Design review of a minibinder against Msil_0293

The target is the UPF0102 protein Msil_0293 from Methylocella silvestris: MRDADDRRAALWQGRMAERAAILALRLKRYAILERGYRIHGGEIDIIARRGDTIAFVEVKARPTMDGALQSITPQKRRRICRAARVWLASHPYAAAMTLRGDAVFVAPWRWPHHVAAAVELDFG

The starting design is a 65-residue minibinder with three helices: SEKLKKLSEAELQKEAQKFFKKLFGPKAAEPDNPSFKAFFKDFKEAVADGMDYDEIKALALEFLQ

Computed backbone of the complex, before any changes:
């Protein structure tokens, strides 16, 4: 049977984009702290840590990797920042760490493309 | 473990191909495939940072489940 082929075909469908992003981040030695973190008026797809860095990650699923990579919209940035502030309030140890907003672009059959610092964080 | 760190680049590429083929299929694991090349760059860095076979197996199992 072609279960691995079927699973690869399913990367395109539903929640496989998040799983692919997590795989890529974990290969880069990030620890996954949160998946699907949601609060009123905000959300972050993945919160991850590597060393002294906390990355607040937006996963962007695309049909292909062709063409220019879209910037994160100001509205999405606001939602990410709002969720990050709430998360930080409940994790005081992170206040001394480097805080970074990242994007991971995912397309079927392609290794995810991780762009560090793709999202400007503004907590002020 | 240190086993992956001792491999030559050619040997590391073969190990990376086995891993990537399991996840994305044999065509994706061709050495000149741009997706595989991007993966192999990340794979080499992970090995240099101390990732071992047990960690890689765990990643594959979690992704495939």
């Amino acid at each position: 049977m072609r279960d691995a082929d079927d699973r690869r075909a399913a990367l395109w469908q539903g929640r496989m984009a998040e799983r692919a992003a997590i795989l890529a981040l974990r290969l880069k030695r990030y620890a996954i702290l949160e998946r699907g973190y949601r609060i009123h008026g905000g959300e972050i797809d993945i919160i991850a840590r590597r060393g002294d860095t906390i990355a607040f990650v937006e996963v962007k699923a695309r049909p292909t990797m062709d063409g220019a990579l879209q910037s994160i919209t100001p509205q999405k940035r606001r939602r990410i920042c709002r969720a990050a502030r709430v998360w930080l309030a409940s994790h005081p140890y992170a206040a001394a760490m480097t805080l970074r907003g990242d994007a991971v672009f995912v397309a079927p059959w392609r290794w995810p493309h991780h762009v560090a610092a793709a999202v400007e964080l503004d907590f002020g | 473990s240190e086993k992956l760190k001792k491999l030559s680049e050619a040997e590391l590429q073969k190990e990376a191909q086995k891993f990537f083929k399991k996840l994305f299929g044999p065509k994706a694991a061709e050495p000149d495939n741009p997706s595989f090349k991007a993966f192999f760059k990340d794979f080499k860095e992970a090995v240099a940072d101390g990732m071992d076979y047990d960690e890689i197996k765990a990643l594959a199992l979690e992704f495939l489940q």

The site combines a helical stretch of the target, carrying R19, A20, L23, R26 and L27, with the loop residues R29, W109, R110 and W111. It offers hydrophobic side chains mixed with positively charged arginines. All structures and binding effects here come from computation, and none has been measured. Each variant is made from the current lead, initially the starting design, and compared with it.

The variant with F to V at position 39 and L to E at position 64 is predicted to grip the target much less tightly. In binder helix 2, F39 lies against target L27 and W111, whereas the shorter valine reaches only W111. Position 64 just grazes target R19 either way. The lost span between the target's helix and loop is the likelier cause, though the edits are not tested apart.

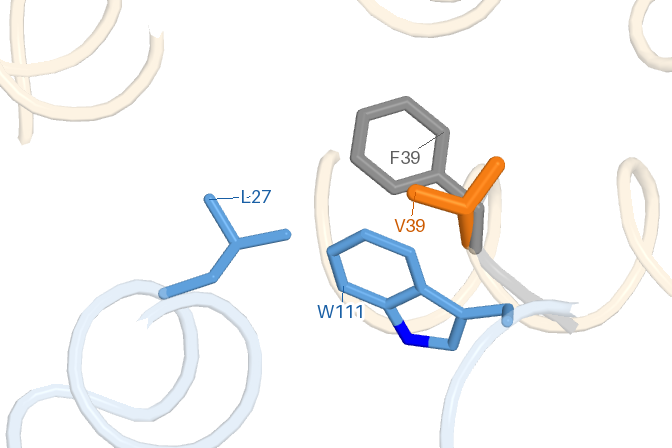
F to V at position 39 beside target L27 and W111, with the old side chain gray, the new one orange and target residues blue. The close-ups each come from a single predicted structure, whose polar contacts are dashed; only those that persist from model to model count as bonds in the text.

Swapping in G to Y at position 50 and Q to Y at position 65 is expected to give a much weaker binder. The binder's new loop residue Y50 meets target K28 and makes a backbone hydrogen bond to R29, while its Y65 finds no steady partner. The binder shifts, and its F20 and F24 leave target W111, which may outweigh the added contacts.

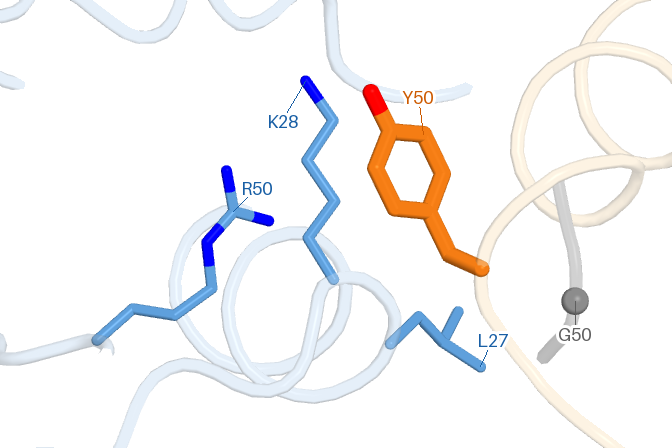
G to Y at position 50 near target L27, K28 and R50, with the old binder laid onto the new pose.

The model suggests that F to A at position 63 leaves affinity lower than before. From binder helix 3, the phenylalanine touches target M16, R19, A20 and L23. Alanine keeps only L23 and loses the backbone hydrogen bond to R19. New contacts elsewhere apparently do not make up for the surface the ring covers.

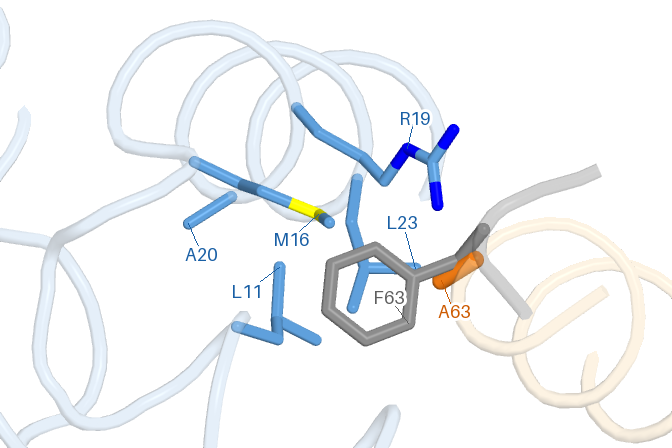
F to A at position 63 among target M16, R19, A20 and L23.

The predicted effect of D to Y at position 42 with Q to T at position 65 is to weaken binding. In binder helix 2, D42 hydrogen bonds to target W111. Tyrosine gives up that bond and leans on target L27 and K28, while binder T65 gains a backbone hydrogen bond to target R19. The trade at position 42 is a plausible cause, but either edit could contribute.

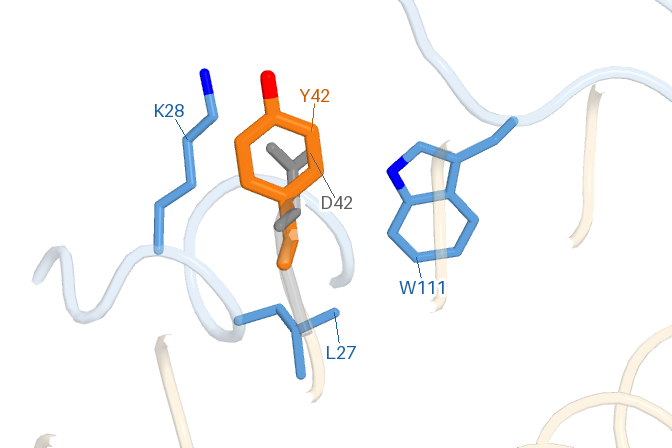
D to Y at position 42 with target L27, K28 and W111.

With S to Y at position 35 and F to W at position 63, the binder's modelled hold is much weaker. In binder helix 2, tyrosine replaces the serine's hydrogen bond to the backbone of target W111 with one to R110. Binder W63 keeps the phenylalanine's partners and adds target W12, while binder F24 loses target W109. Both larger residues reach more of the target, so extra contact alone seems a poor guide.

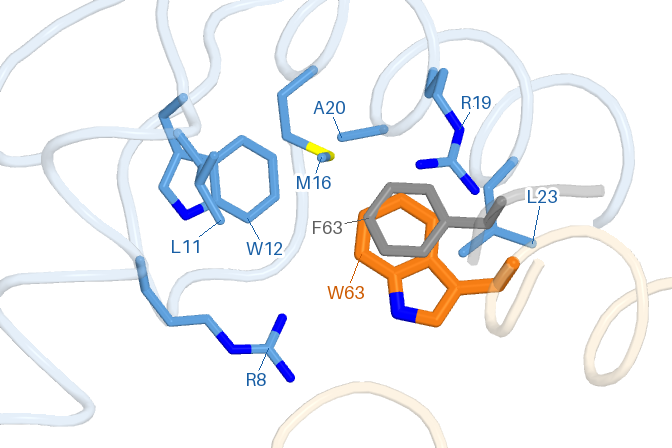
F to W at position 63 among target W12, M16, R19, A20 and L23.

The form with L to M at position 59 and L to I at position 64 is predicted to grip less tightly. Both edits lie in binder helix 3. Methionine retains target R26 and L27 and adds L23, and position 64 still only brushes target R19. These contacts do not explain the decline.

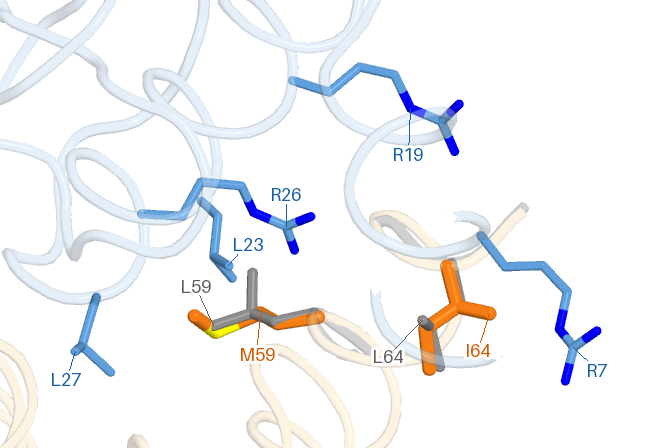
L to M at position 59 and L to I at position 64 with target R19, L23, R26 and L27.

Introducing A to I at position 38 and G to L at position 50 is expected to leave a weaker binder. The small original residues hardly reach the target, whereas isoleucine in helix 2 meets target R110 and leucine in the loop meets target K28. As with tyrosine at position 50, the pose moves and binder F20 and F24 lose target W111. Glycine may allow a loop shape that bulky residues resist, although both variants carry a second edit.

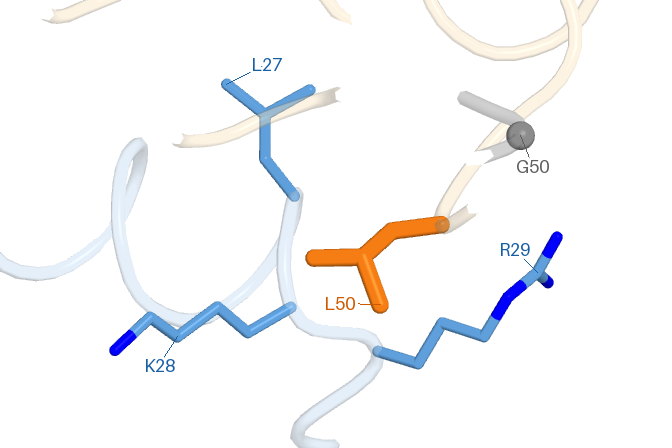
G to L at position 50 near target L27, K28 and R29, with the old binder laid onto the new pose.

The model suggests that M to R at position 51 leaves affinity about where it was. The loop methionine rests against target L27 and R29. Arginine gives up L27 and brings a like charge near R29, but hydrogen bonds to the backbone of target R26, and binder I56 picks up L27. Gains and losses plausibly cancel, and the edit is not kept.

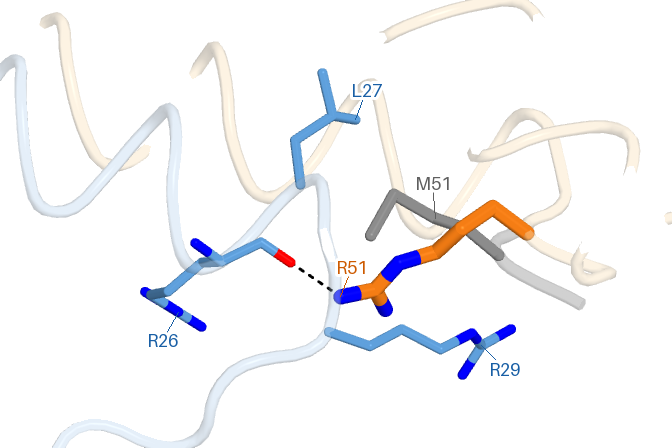
M to R at position 51 with target R26, L27 and R29.

What D to A at position 42 does to predicted binding is weaken it sharply. Alanine cannot make the aspartate's hydrogen bond to target W111 and scarcely reaches either that residue or target L27. This single edit points to an important polar contact. The milder loss in the earlier tyrosine variant may reflect its replacement contacts.

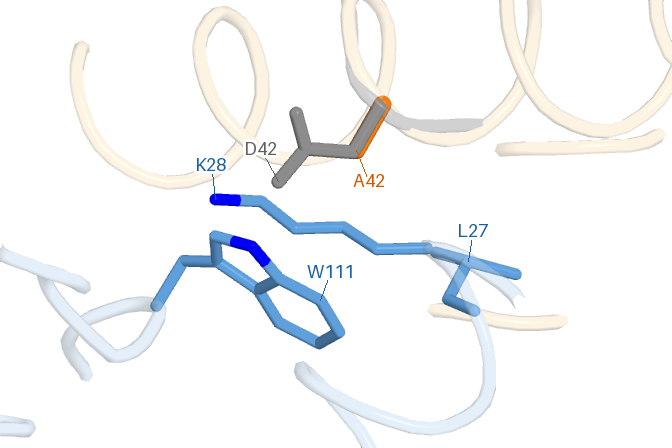
D to A at position 42 with target L27, K28 and W111.

With F to Y at position 20 and F to R at position 39, the computed hold is much weaker. In the current lead both rings touch target W111, and binder F39 also covers target L27. The variant cannot be placed reliably, so its contacts are unknown. A charge between those hydrophobic residues would probably be costly, but the tyrosine may share the blame.

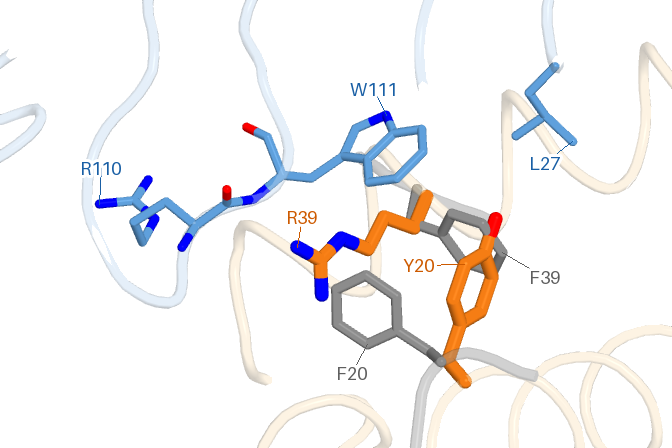
F to R at position 39 and F to Y at position 20 near target L27, R110 and W111, with the variant laid onto the earlier design's pose.

The form carrying L to S at position 23 and E to A at position 62 is predicted to grip far less tightly. Binder L23, in helix 1, only skims the target's own L23, while binder E62, in helix 3, forms a salt bridge with target R26. Alanine cannot supply that charge pair, and serine may disturb the binder's internal packing. Both ideas are tentative because the variant's position on the target is uncertain.

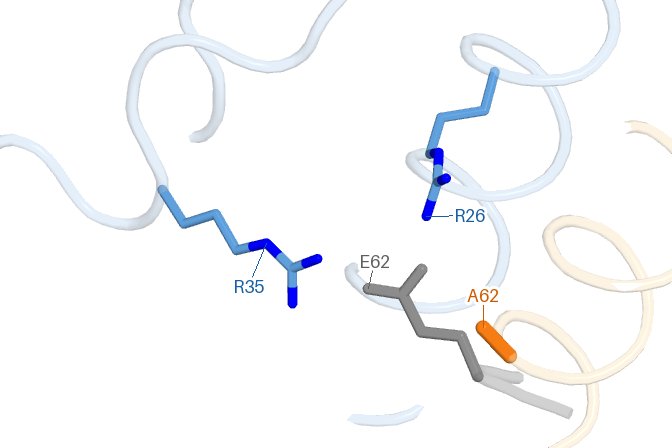
E to A at position 62 near target R26 and R35, with the variant laid onto the earlier design's pose.

Swapping in F to E at position 63 is expected to give a weaker binder. Glutamate leaves target M16, R19 and A20, lies against I22 and L23, and forms salt bridges with R26 and R35. Elsewhere, binder M51 loses target L27 and binder E55 loses its salt bridge to target R29. Even among arginines, charge pairing seems an incomplete substitute for this ring.

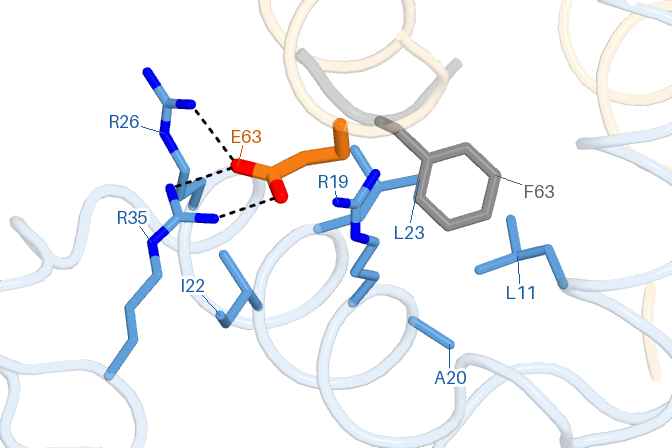
F to E at position 63 with target R19, I22, L23, R26 and R35.

The model suggests that F to R at position 20 with L to F at position 23 leaves affinity far lower. In binder helix 1, arginine still touches target W111, and the new phenylalanine makes fuller contact with target L23. The contacts offer no clear reason for the loss, though disturbed packing within the binder is possible.

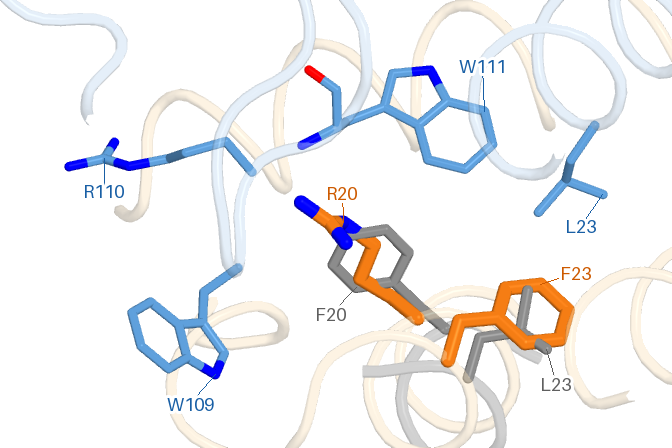
L to F at position 23 and F to R at position 20 with target L23, W109, R110 and W111.

The predicted effect of E to P at position 2 with D to T at position 52 is to strengthen binding. Both are binder loop positions with no steady target contact before or after. Elsewhere, binder D42 gains target K28 and binder I56 gains target L27, while the salt bridge from binder E55 to target R29 disappears. The benefit is presumably indirect, perhaps through loop shape, and cannot be assigned to either edit. Both carry forward in what is now the current lead.

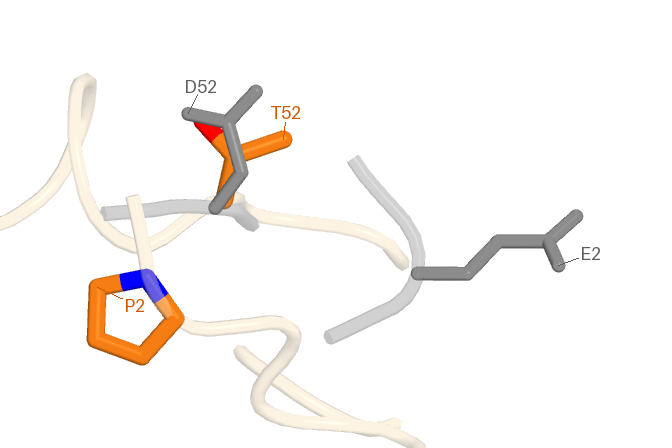
E to P at position 2 and D to T at position 52, with the old binder laid onto the new pose and no target residue close enough to draw.

With L to E at position 59, the modelled hold is essentially unchanged. Leucine lies against target R26 and L27. Glutamate lets go of L27 but stays against R26 and adds a salt bridge to it. This looks like an even exchange at the border between hydrophobic and charged surface, and the current lead keeps leucine.

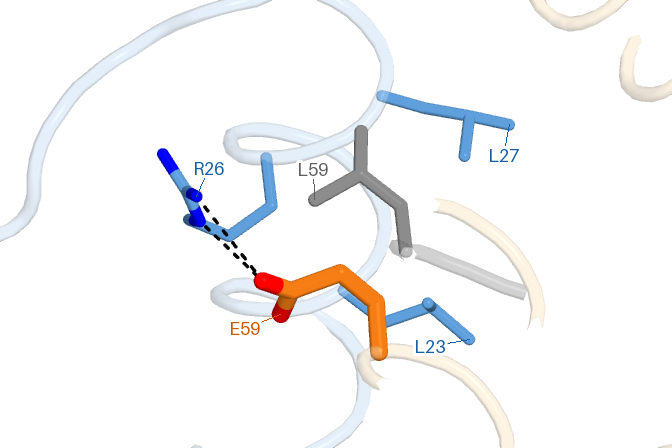
L to E at position 59 with target L23, R26 and L27.

The form with A to V at position 60 is predicted to grip more tightly. In binder helix 3, alanine grazes target L23, and valine has no lasting target contact. Backbone hydrogen bonds appear from binder L23 to target W12 and from binder L64 and Q65 to target R7, while binder F20 leaves target W111. Valine may adjust how the binder's helices sit together. This variant becomes the current lead.

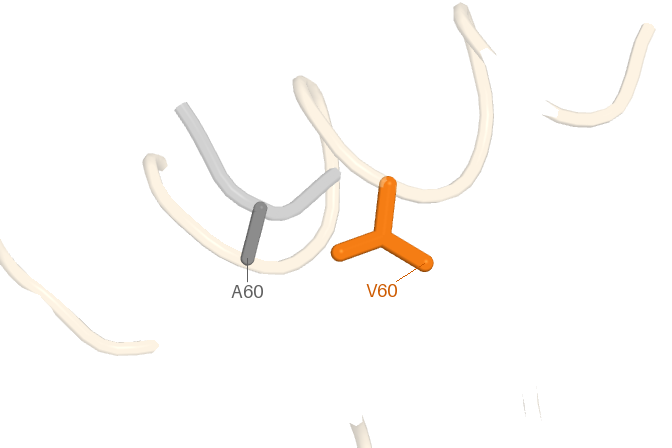
A to V at position 60, with no target residue close enough to draw.

Swapping in F to L at position 63 is expected to leave a much weaker binder. In the current lead, the ring touches target L11, W12, R19, A20 and L23. Leucine retains only R19 and L23, and binder Q65 loses its bond to target R7. Hydrophobic character alone appears insufficient. Alanine and glutamate were tried on an earlier lead, so their smaller losses do not rank them above leucine.

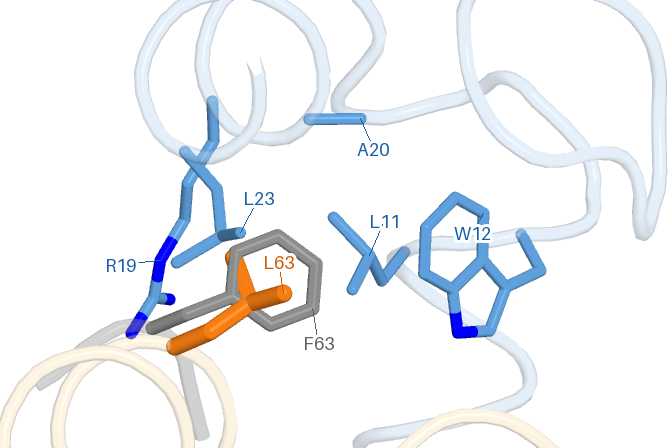
F to L at position 63 among target L11, W12, R19, A20 and L23.

The model suggests that K to E at position 6 leaves affinity roughly where it was. Neither residue makes steady contact with the target from this binder loop, which probably explains why reversing the charge matters little. The edit is not carried forward.

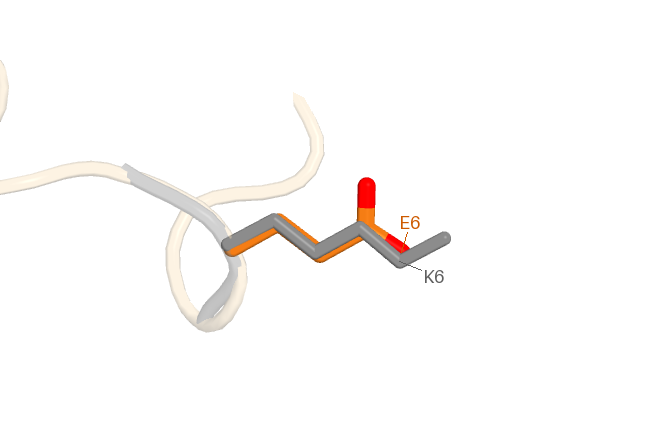
K to E at position 6, with no target residue close enough to draw.

Together, D to A at position 42 and F to W at position 63 greatly weaken predicted binding. Alanine loses the hydrogen bond to target W111 and the contact with K28. Tryptophan reaches target R7 but gives up W12 and A20, and binder L23 loses its bond to target W12. The alanine edit alone is very costly in the starting design, so the tryptophan's share is unclear.

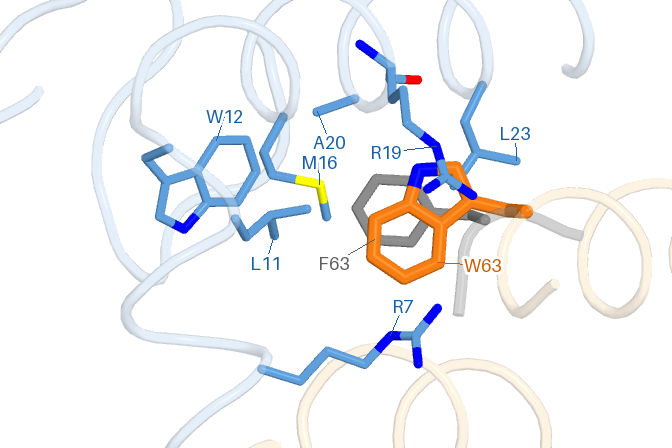
F to W at position 63 among target R7, L11, W12, R19, A20 and L23.

The best design overall carries E to P at position 2, D to T at position 52 and A to V at position 60. It is predicted to bind far better than the starting design, and its interface is modelled with confidence.

Its sequence is: SPKLKKLSEAELQKEAQKFFKKLFGPKAAEPDNPSFKAFFKDFKEAVADGMTYDEIKALVLEFLQ

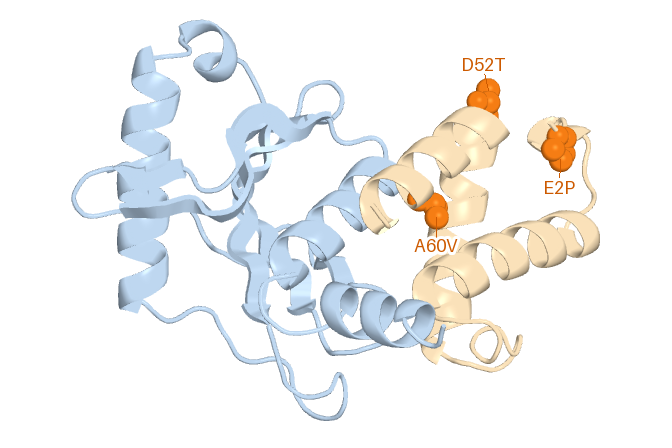
The whole final complex, with the target pale blue, the binder pale orange and side chains that differ from the start as orange spheres.

The predictions favor a binder that covers the target's hydrophobic residues with phenylalanine rings. Binder F63 sits among target L11, W12, R19, A20 and L23, binder F39 spans target L27 and W111, and binder F24 touches target W12 and W109 through W111. The evidence is firmest at position 63, where every single replacement loses ground. Position 39 is only edited alongside others, and position 24 is untested.

Among polar contacts, the predictions most clearly favor aspartate at binder position 42, hydrogen bonded to target W111. Paired edits also give some support for keeping binder S35 by the backbone of target W111 and binder E62 opposite target R26. There is more latitude at binder position 51, which tolerates arginine, and at positions 59 and 6, which tolerate glutamate. Away from direct contact, the favored binder residues are P2 with T52, and V60.

On these predictions, the changes to avoid are replacing binder F63 or D42 and, less certainly, putting bulk at position 50, arginine at position 20 or 39, or a short side chain at 39. The target appears to favor keeping the central rings and hydrogen bonds intact while the supporting positions are adjusted.